Scientist: The target is the CRISPR system Cms protein Csm2 from Spirosomataceae, possibly just one domain of it: MPAYNRIEFSKGWIESGITDDCIIFAEGFGSHLERNRFTTSQIRNVFGEIKRIQMSGFDKQEAKTDFLLLRPKMAYAAKRAQDKDRQATGAADFEQVMKLAHEAVKARTPNDTVRFKNFCDFIEAILAYHKAAGGRD

The starting design is a 70-residue minibinder: MSEDWSAEEFELFAARLRKSARYLDRRIERLERRGGPDSREQAERLKAMRDRAERLARRFEARARELAAQ

Where do they meet?

Colleague: On a mostly helical site. Target I23, I24, F47, A125, L127, A128, Y129 and A132 offer nonpolar surface, among acidic D20, E27, D121 and E124 and basic R44 and K131. The binder covers it with an opening loop and two helices. All the structures are modelled, so every effect on binding is a prediction, not a measurement.

Scientist: Call the best design at each step the reference. Does S6M damage the interface?

Colleague: Yes, binding likely suffers. Binder S6, in the loop, has no steady target contact. With methionine there is no reliable bound arrangement, so contacts cannot explain the loss. Serine stays.

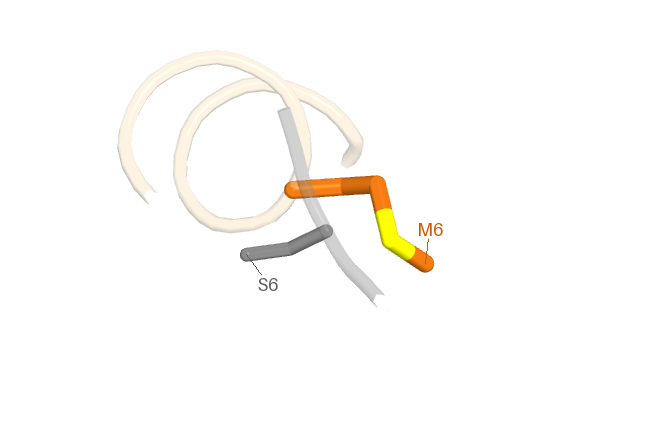
Binder S6M, with no target residue near enough to draw; close-ups show old side chains in gray, new ones in orange and target residues in blue. Each close-up shows one of several predicted models, with close polar atoms joined by dashes; the discussion ignores those that don't recur across predictions.

Scientist: Up, down or flat: how does R59L affect binding?

Colleague: Down, by prediction. Binder R59, in the second helix, only grazes target G135. The leucine variant cannot be placed with confidence, leaving the cause unclear. We keep arginine.

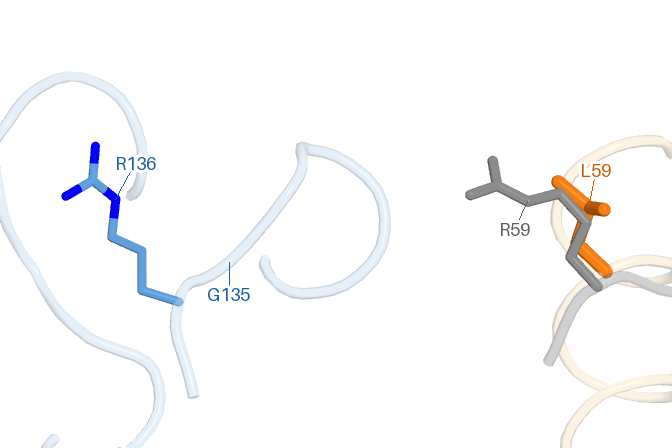
Binder R59L with target G135 and R136.

Scientist: What verdict would you give R16V?

Colleague: Very favourable; predicted binding rises sharply. In the binder's first helix, R16 forms salt bridges with target D121 and E124. Valine gives those up and sits against target E124, A125 and A128. Binder S20 also gains a hydrogen bond to target Y129, while binder F13 leaves target F47. A compact nonpolar group probably suits the alanine surface better than a long charged one. This becomes the reference.

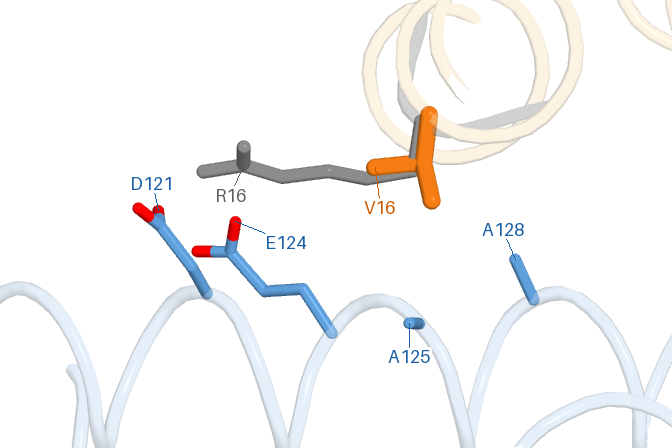
Binder R16V with target D121, E124, A125 and A128.

Scientist: In deciding what to keep, should we expect M49L to bind worse than the reference?

Colleague: Yes, it is predicted to be far worse. Binder M49, in the second helix, lies against target E27, whereas leucine meets target I24. Binder S20 also loses its hydrogen bond and packing with target Y129. The shorter, branched side chain may lack the reach needed here. Methionine stays.

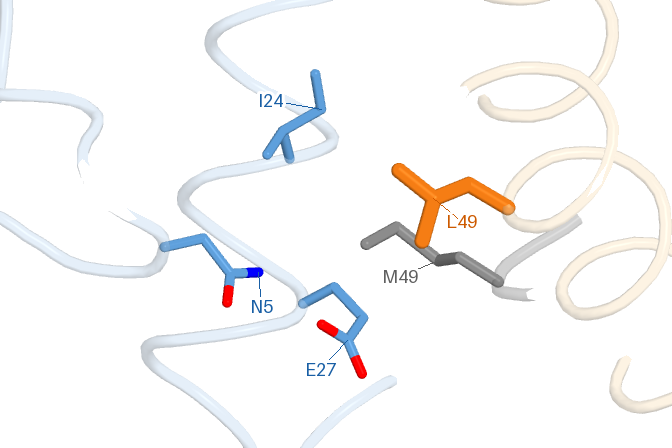
Binder M49L with target N5, I24 and E27.

Scientist: What's the likely effect of F13A?

Colleague: Likely a large loss in binding. Binder F13, in the first helix, covers target L127, A128 and K131; alanine reaches only A128. Binder W5 also loses target F47. Removing the ring probably leaves nonpolar surface uncovered, so we keep it.

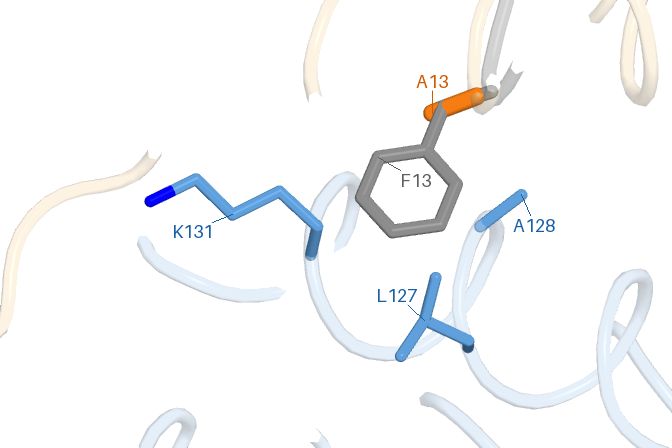
Binder F13A with target L127, A128 and K131.

Scientist: Do S20L, Y23I and L56I together damage the interface?

Colleague: No, they likely benefit binding. In the first helix, binder L20 trades serine's hydrogen bond to target Y129 for nonpolar contact spanning target I23, A125 and Y129. Binder I23 keeps tyrosine's contacts with target I18 and I23, but loses target T19, D20 and a hydrogen bond to the I18 backbone. In the second helix, binder I56 keeps target A132 and adds Y129. Better nonpolar cover around that tyrosine may explain the gain, though no single substitution can take credit. All three enter the reference.

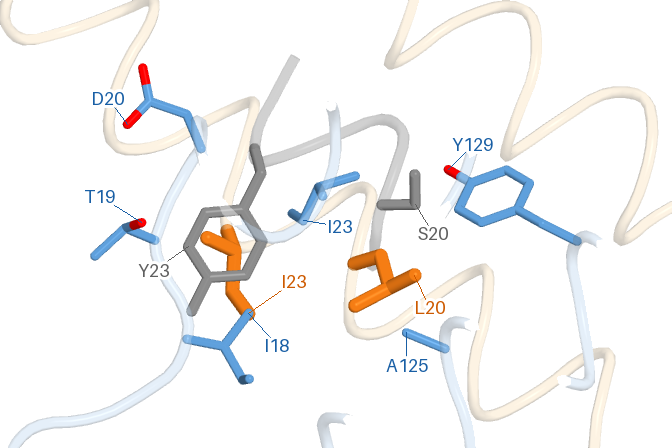
Binder Y23I and S20L with target I18, T19, D20, I23, A125 and Y129.

Scientist: Up, down or flat for E3K, L46Y and R52S combined?

Colleague: Far down, in the prediction. In the binder's loop, K3 makes a backbone hydrogen bond to target R44, which E3 only brushes. In the second helix, binder Y46 keeps leucine's contact with target D20, hydrogen bonds to it and reaches target I24. Binder S52, however, loses arginine's salt bridge to target E27. That could outweigh the additions, but this step cannot separate the effects. None is kept.

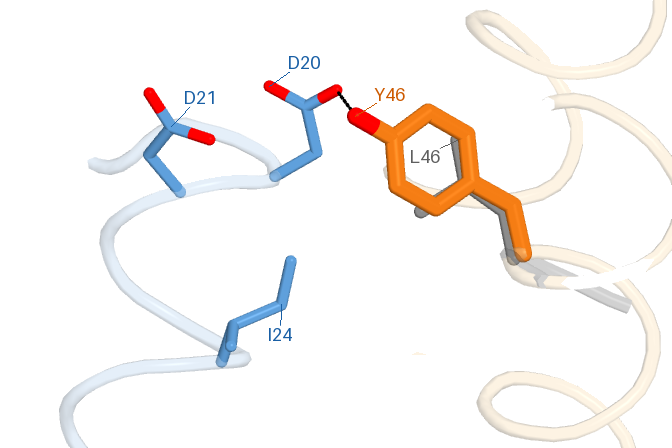
Binder L46Y with target D20, D21 and I24.

Scientist: Your verdict on L46G?

Colleague: Unfavourable; modelled binding goes down. Binder L46 rests against target D20, while glycine makes no lasting contact. Glycine also tends to loosen helices, which may add to the cost. Leucine stays.

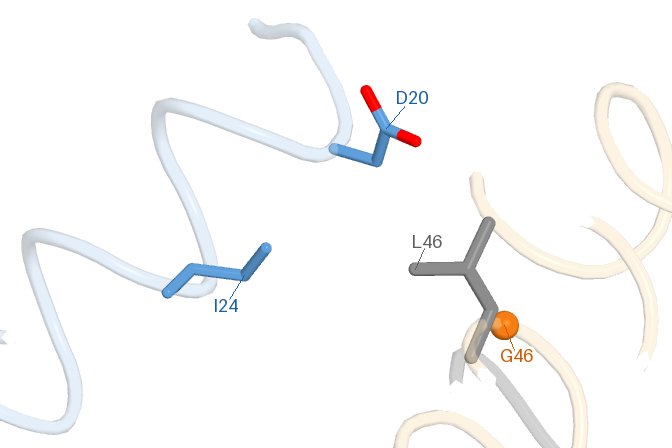
Binder L46G with target D20 and I24.

Scientist: Should F60L bind worse than the reference?

Colleague: Yes, it is expected to be much worse. Binder F60, in the second helix, lies across target K131 and A132; leucine scarcely reaches K131. The broad ring probably covers the lysine's hydrocarbon stem and the neighbouring alanine as leucine cannot. We retain phenylalanine.

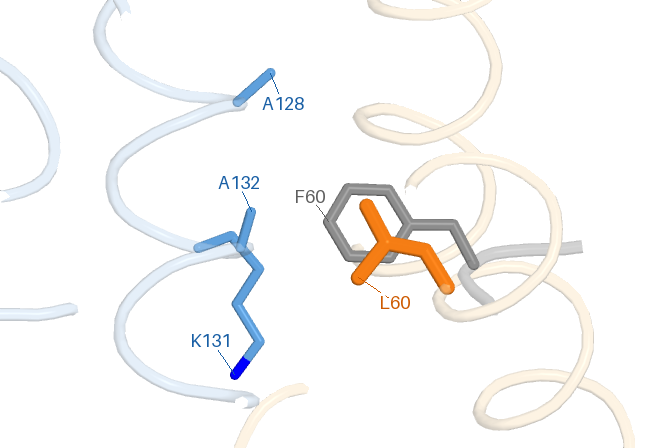
Binder F60L with target A128, K131 and A132.

Scientist: What is E9D likely to do?

Colleague: Likely no real change. Binder E9, in the first helix, forms a salt bridge with target R44 that the shorter aspartate loses. Binder W5 picks up target I43 and R44, perhaps compensating. The reference stands.

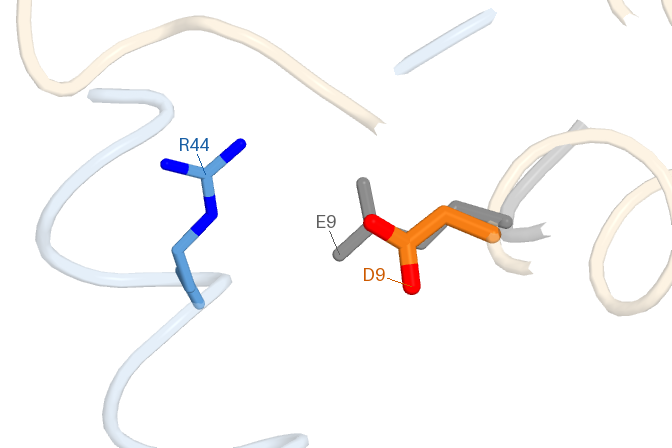
Binder E9D with target R44.

Scientist: Would E9G damage the interface?

Colleague: No, binding likely holds. The same salt bridge disappears, while binder W5 gains target I43, R44 and F47. Both substitutions suggest this bridge is dispensable, as charge pairs exposed to water often are. With no gain, glutamate stays.

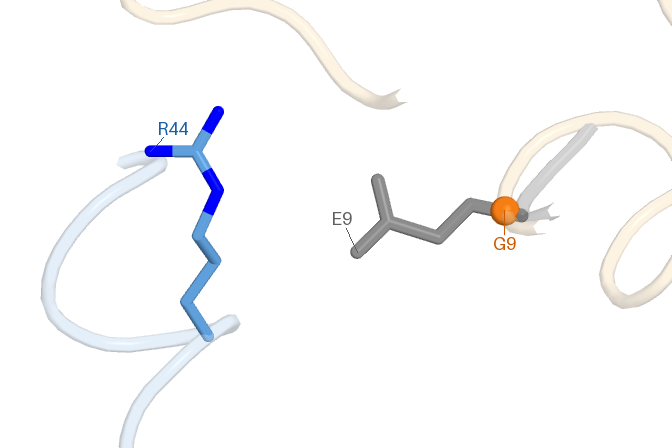
Binder E9G with target R44.

Scientist: Is binding up, down or flat with F13T?

Colleague: Down, as computed. In the current reference, binder F13 spans target F47, E124, L127 and A128. Threonine touches only A128, and binder L12 loses target F47 too. Like alanine, it seems too small for this space, and it is dropped.

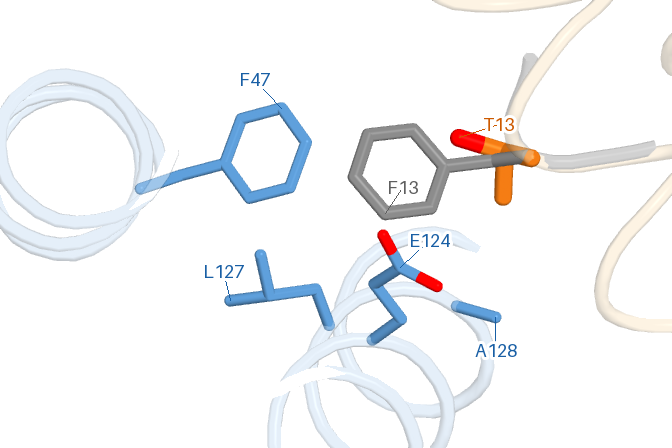
Binder F13T with target F47, E124, L127 and A128.

Scientist: How would you judge L20Q?

Colleague: Strongly unfavourable; predicted binding falls a long way. Binder L20 contacts target I23, A125 and Y129, and glutamine retains only the isoleucine. Its polar amide probably pays to shed water without finding a hydrogen bond partner. We keep leucine.

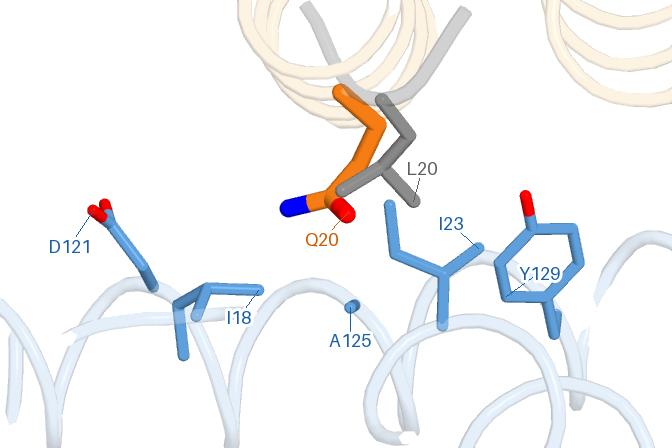
Binder L20Q with target I18, I23, D121, A125 and Y129.

Scientist: Should L20M bind worse than the reference?

Colleague: No, it is predicted to be about the same. Methionine keeps target I23 and A125 but loses Y129, while binder V16 picks up target A125. Since methionine and glutamine are similar in size, nonpolar character seems to matter more here than exact shape. The reference is unchanged.

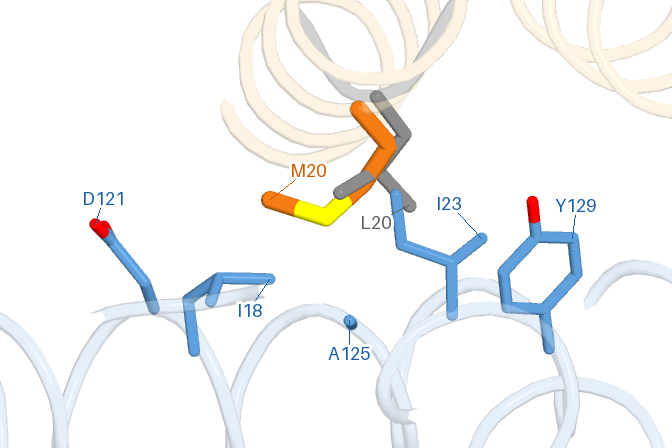
Binder L20M with target I18, I23, D121, A125 and Y129.

Scientist: What's the likely effect of A53P?

Colleague: Likely a loss in binding. Either residue only skims target Y129, so direct contacts explain little, although binder F13 loses target E124. Proline lacks a backbone amide hydrogen and may distort the binder's second helix. Alanine stays.

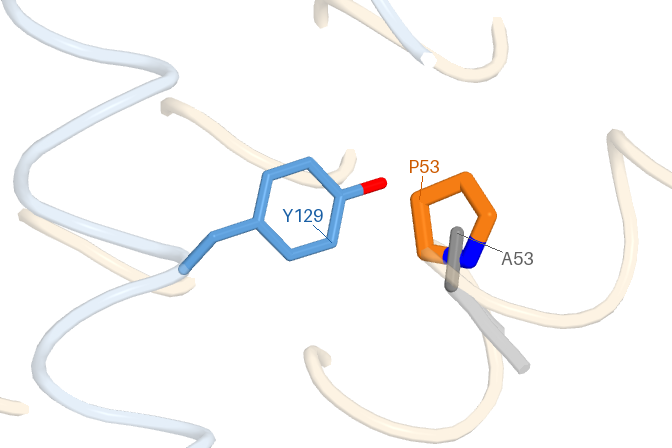
Binder A53P with target Y129.

Scientist: Does combining F13W, R52H and I56V damage the interface?

Colleague: Yes, binding likely suffers badly. Binder W13 touches the same target residues as phenylalanine. Binder H52 loses the salt bridge to target E27, and binder V56 keeps target A132 but loses Y129. Those losses or tryptophan's bulk could be responsible; the step isolates none of them. All three are discarded.

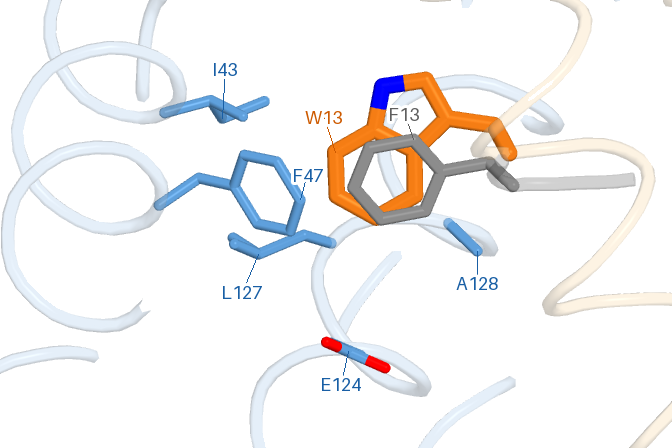
Binder F13W with target I43, F47, E124, L127 and A128.

Scientist: Up, down or flat for E3Q, I56M and R59L together?

Colleague: Down, by prediction. Binder Q3 settles against target T40, which glutamate only grazes. Binder M56 keeps target A132 but swaps Y129 for R136, and binder L59 loses arginine's faint touch on target A132. Less cover on target Y129 is one possible cause, but the blame cannot be assigned. The reference stands.

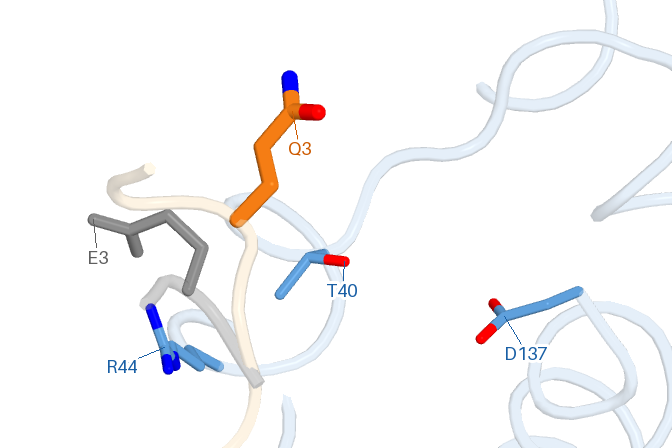
Binder E3Q with target T40, R44 and D137.

Scientist: What verdict for E3K alone?

Colleague: Neutral; predicted binding is flat. Glutamate brushes target T40 and R44, and lysine only T40. Binder R63 gains a salt bridge to target D137 without evident benefit. This suggests that the earlier loss with E3K owes more to L46Y, R52S or both. Glutamate stays.

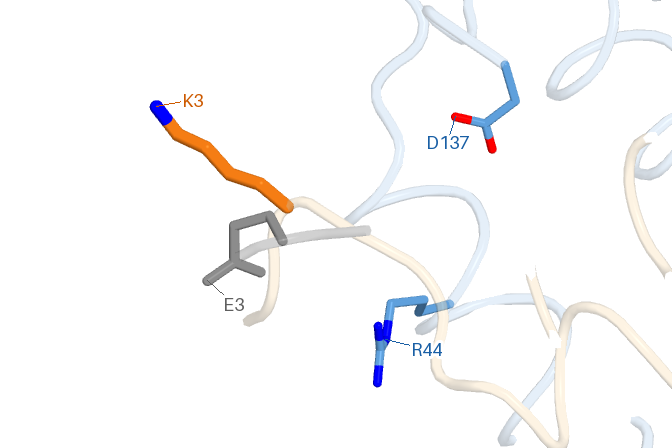
Binder E3K with target R44 and D137.

Scientist: Should M49Y bind worse than the reference?

Colleague: No, it is expected to bind better. Binder M49 now touches target I23, I24 and E27. Tyrosine keeps I24 and E27, and binder R52 adds close packing to its salt bridge with target E27. The ring may span that stretch, as leucine does not, while steadying the arginine. The substitution is kept.

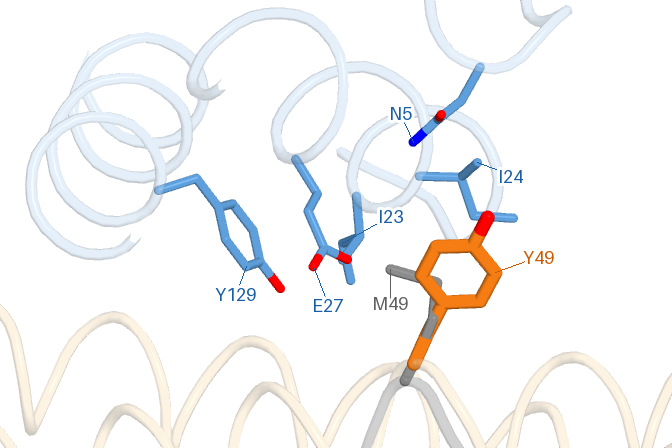
Binder M49Y with target N5, I23, I24, E27 and Y129.

Scientist: Which design is best overall?

Colleague: The one carrying R16V, S20L, Y23I, M49Y and L56I. It is predicted to bind far better than the start, with a confidently modelled interface: MSEDWSAEEFELFAAVLRKLARILDRRIERLERRGGPDSREQAERLKAYRDRAERIARRFEARARELAAQ

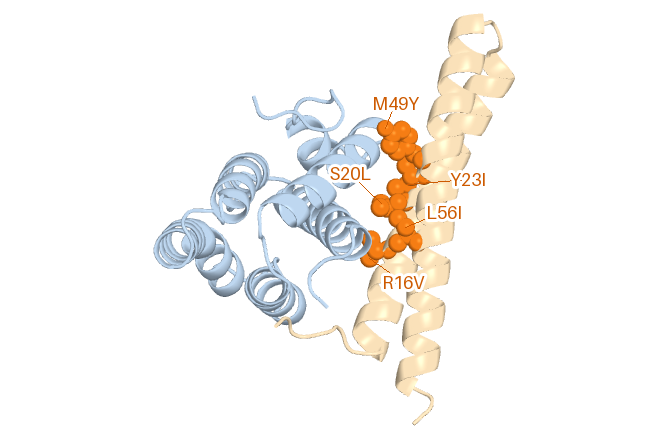
The final complex, with the target pale blue, the binder pale orange and side chains that differ from the start as orange spheres.

Scientist: So what does this target want from a binder?

Colleague: The predictions favour nonpolar cover over the target helix running from E124 to A132. On the binder, that means phenylalanine at 13 and 60, a compact valine at 16, and leucine or methionine at 20. Isoleucines at binder 23 and 56 fit too, though their benefit is seen only as part of a group. Beside that core, the models favour binder Y49 across target I24 and E27, probably with binder R52 pairing with E27, and binder L46 against target D20.

Binder positions 3 and 9 appear tolerant, so a salt bridge need not be worth preserving. The predictions argue against shrinking either phenylalanine, and against arginine at binder 16, glutamine at 20, leucine at 49, or the helix-weakening glycine at 46 and proline at 53.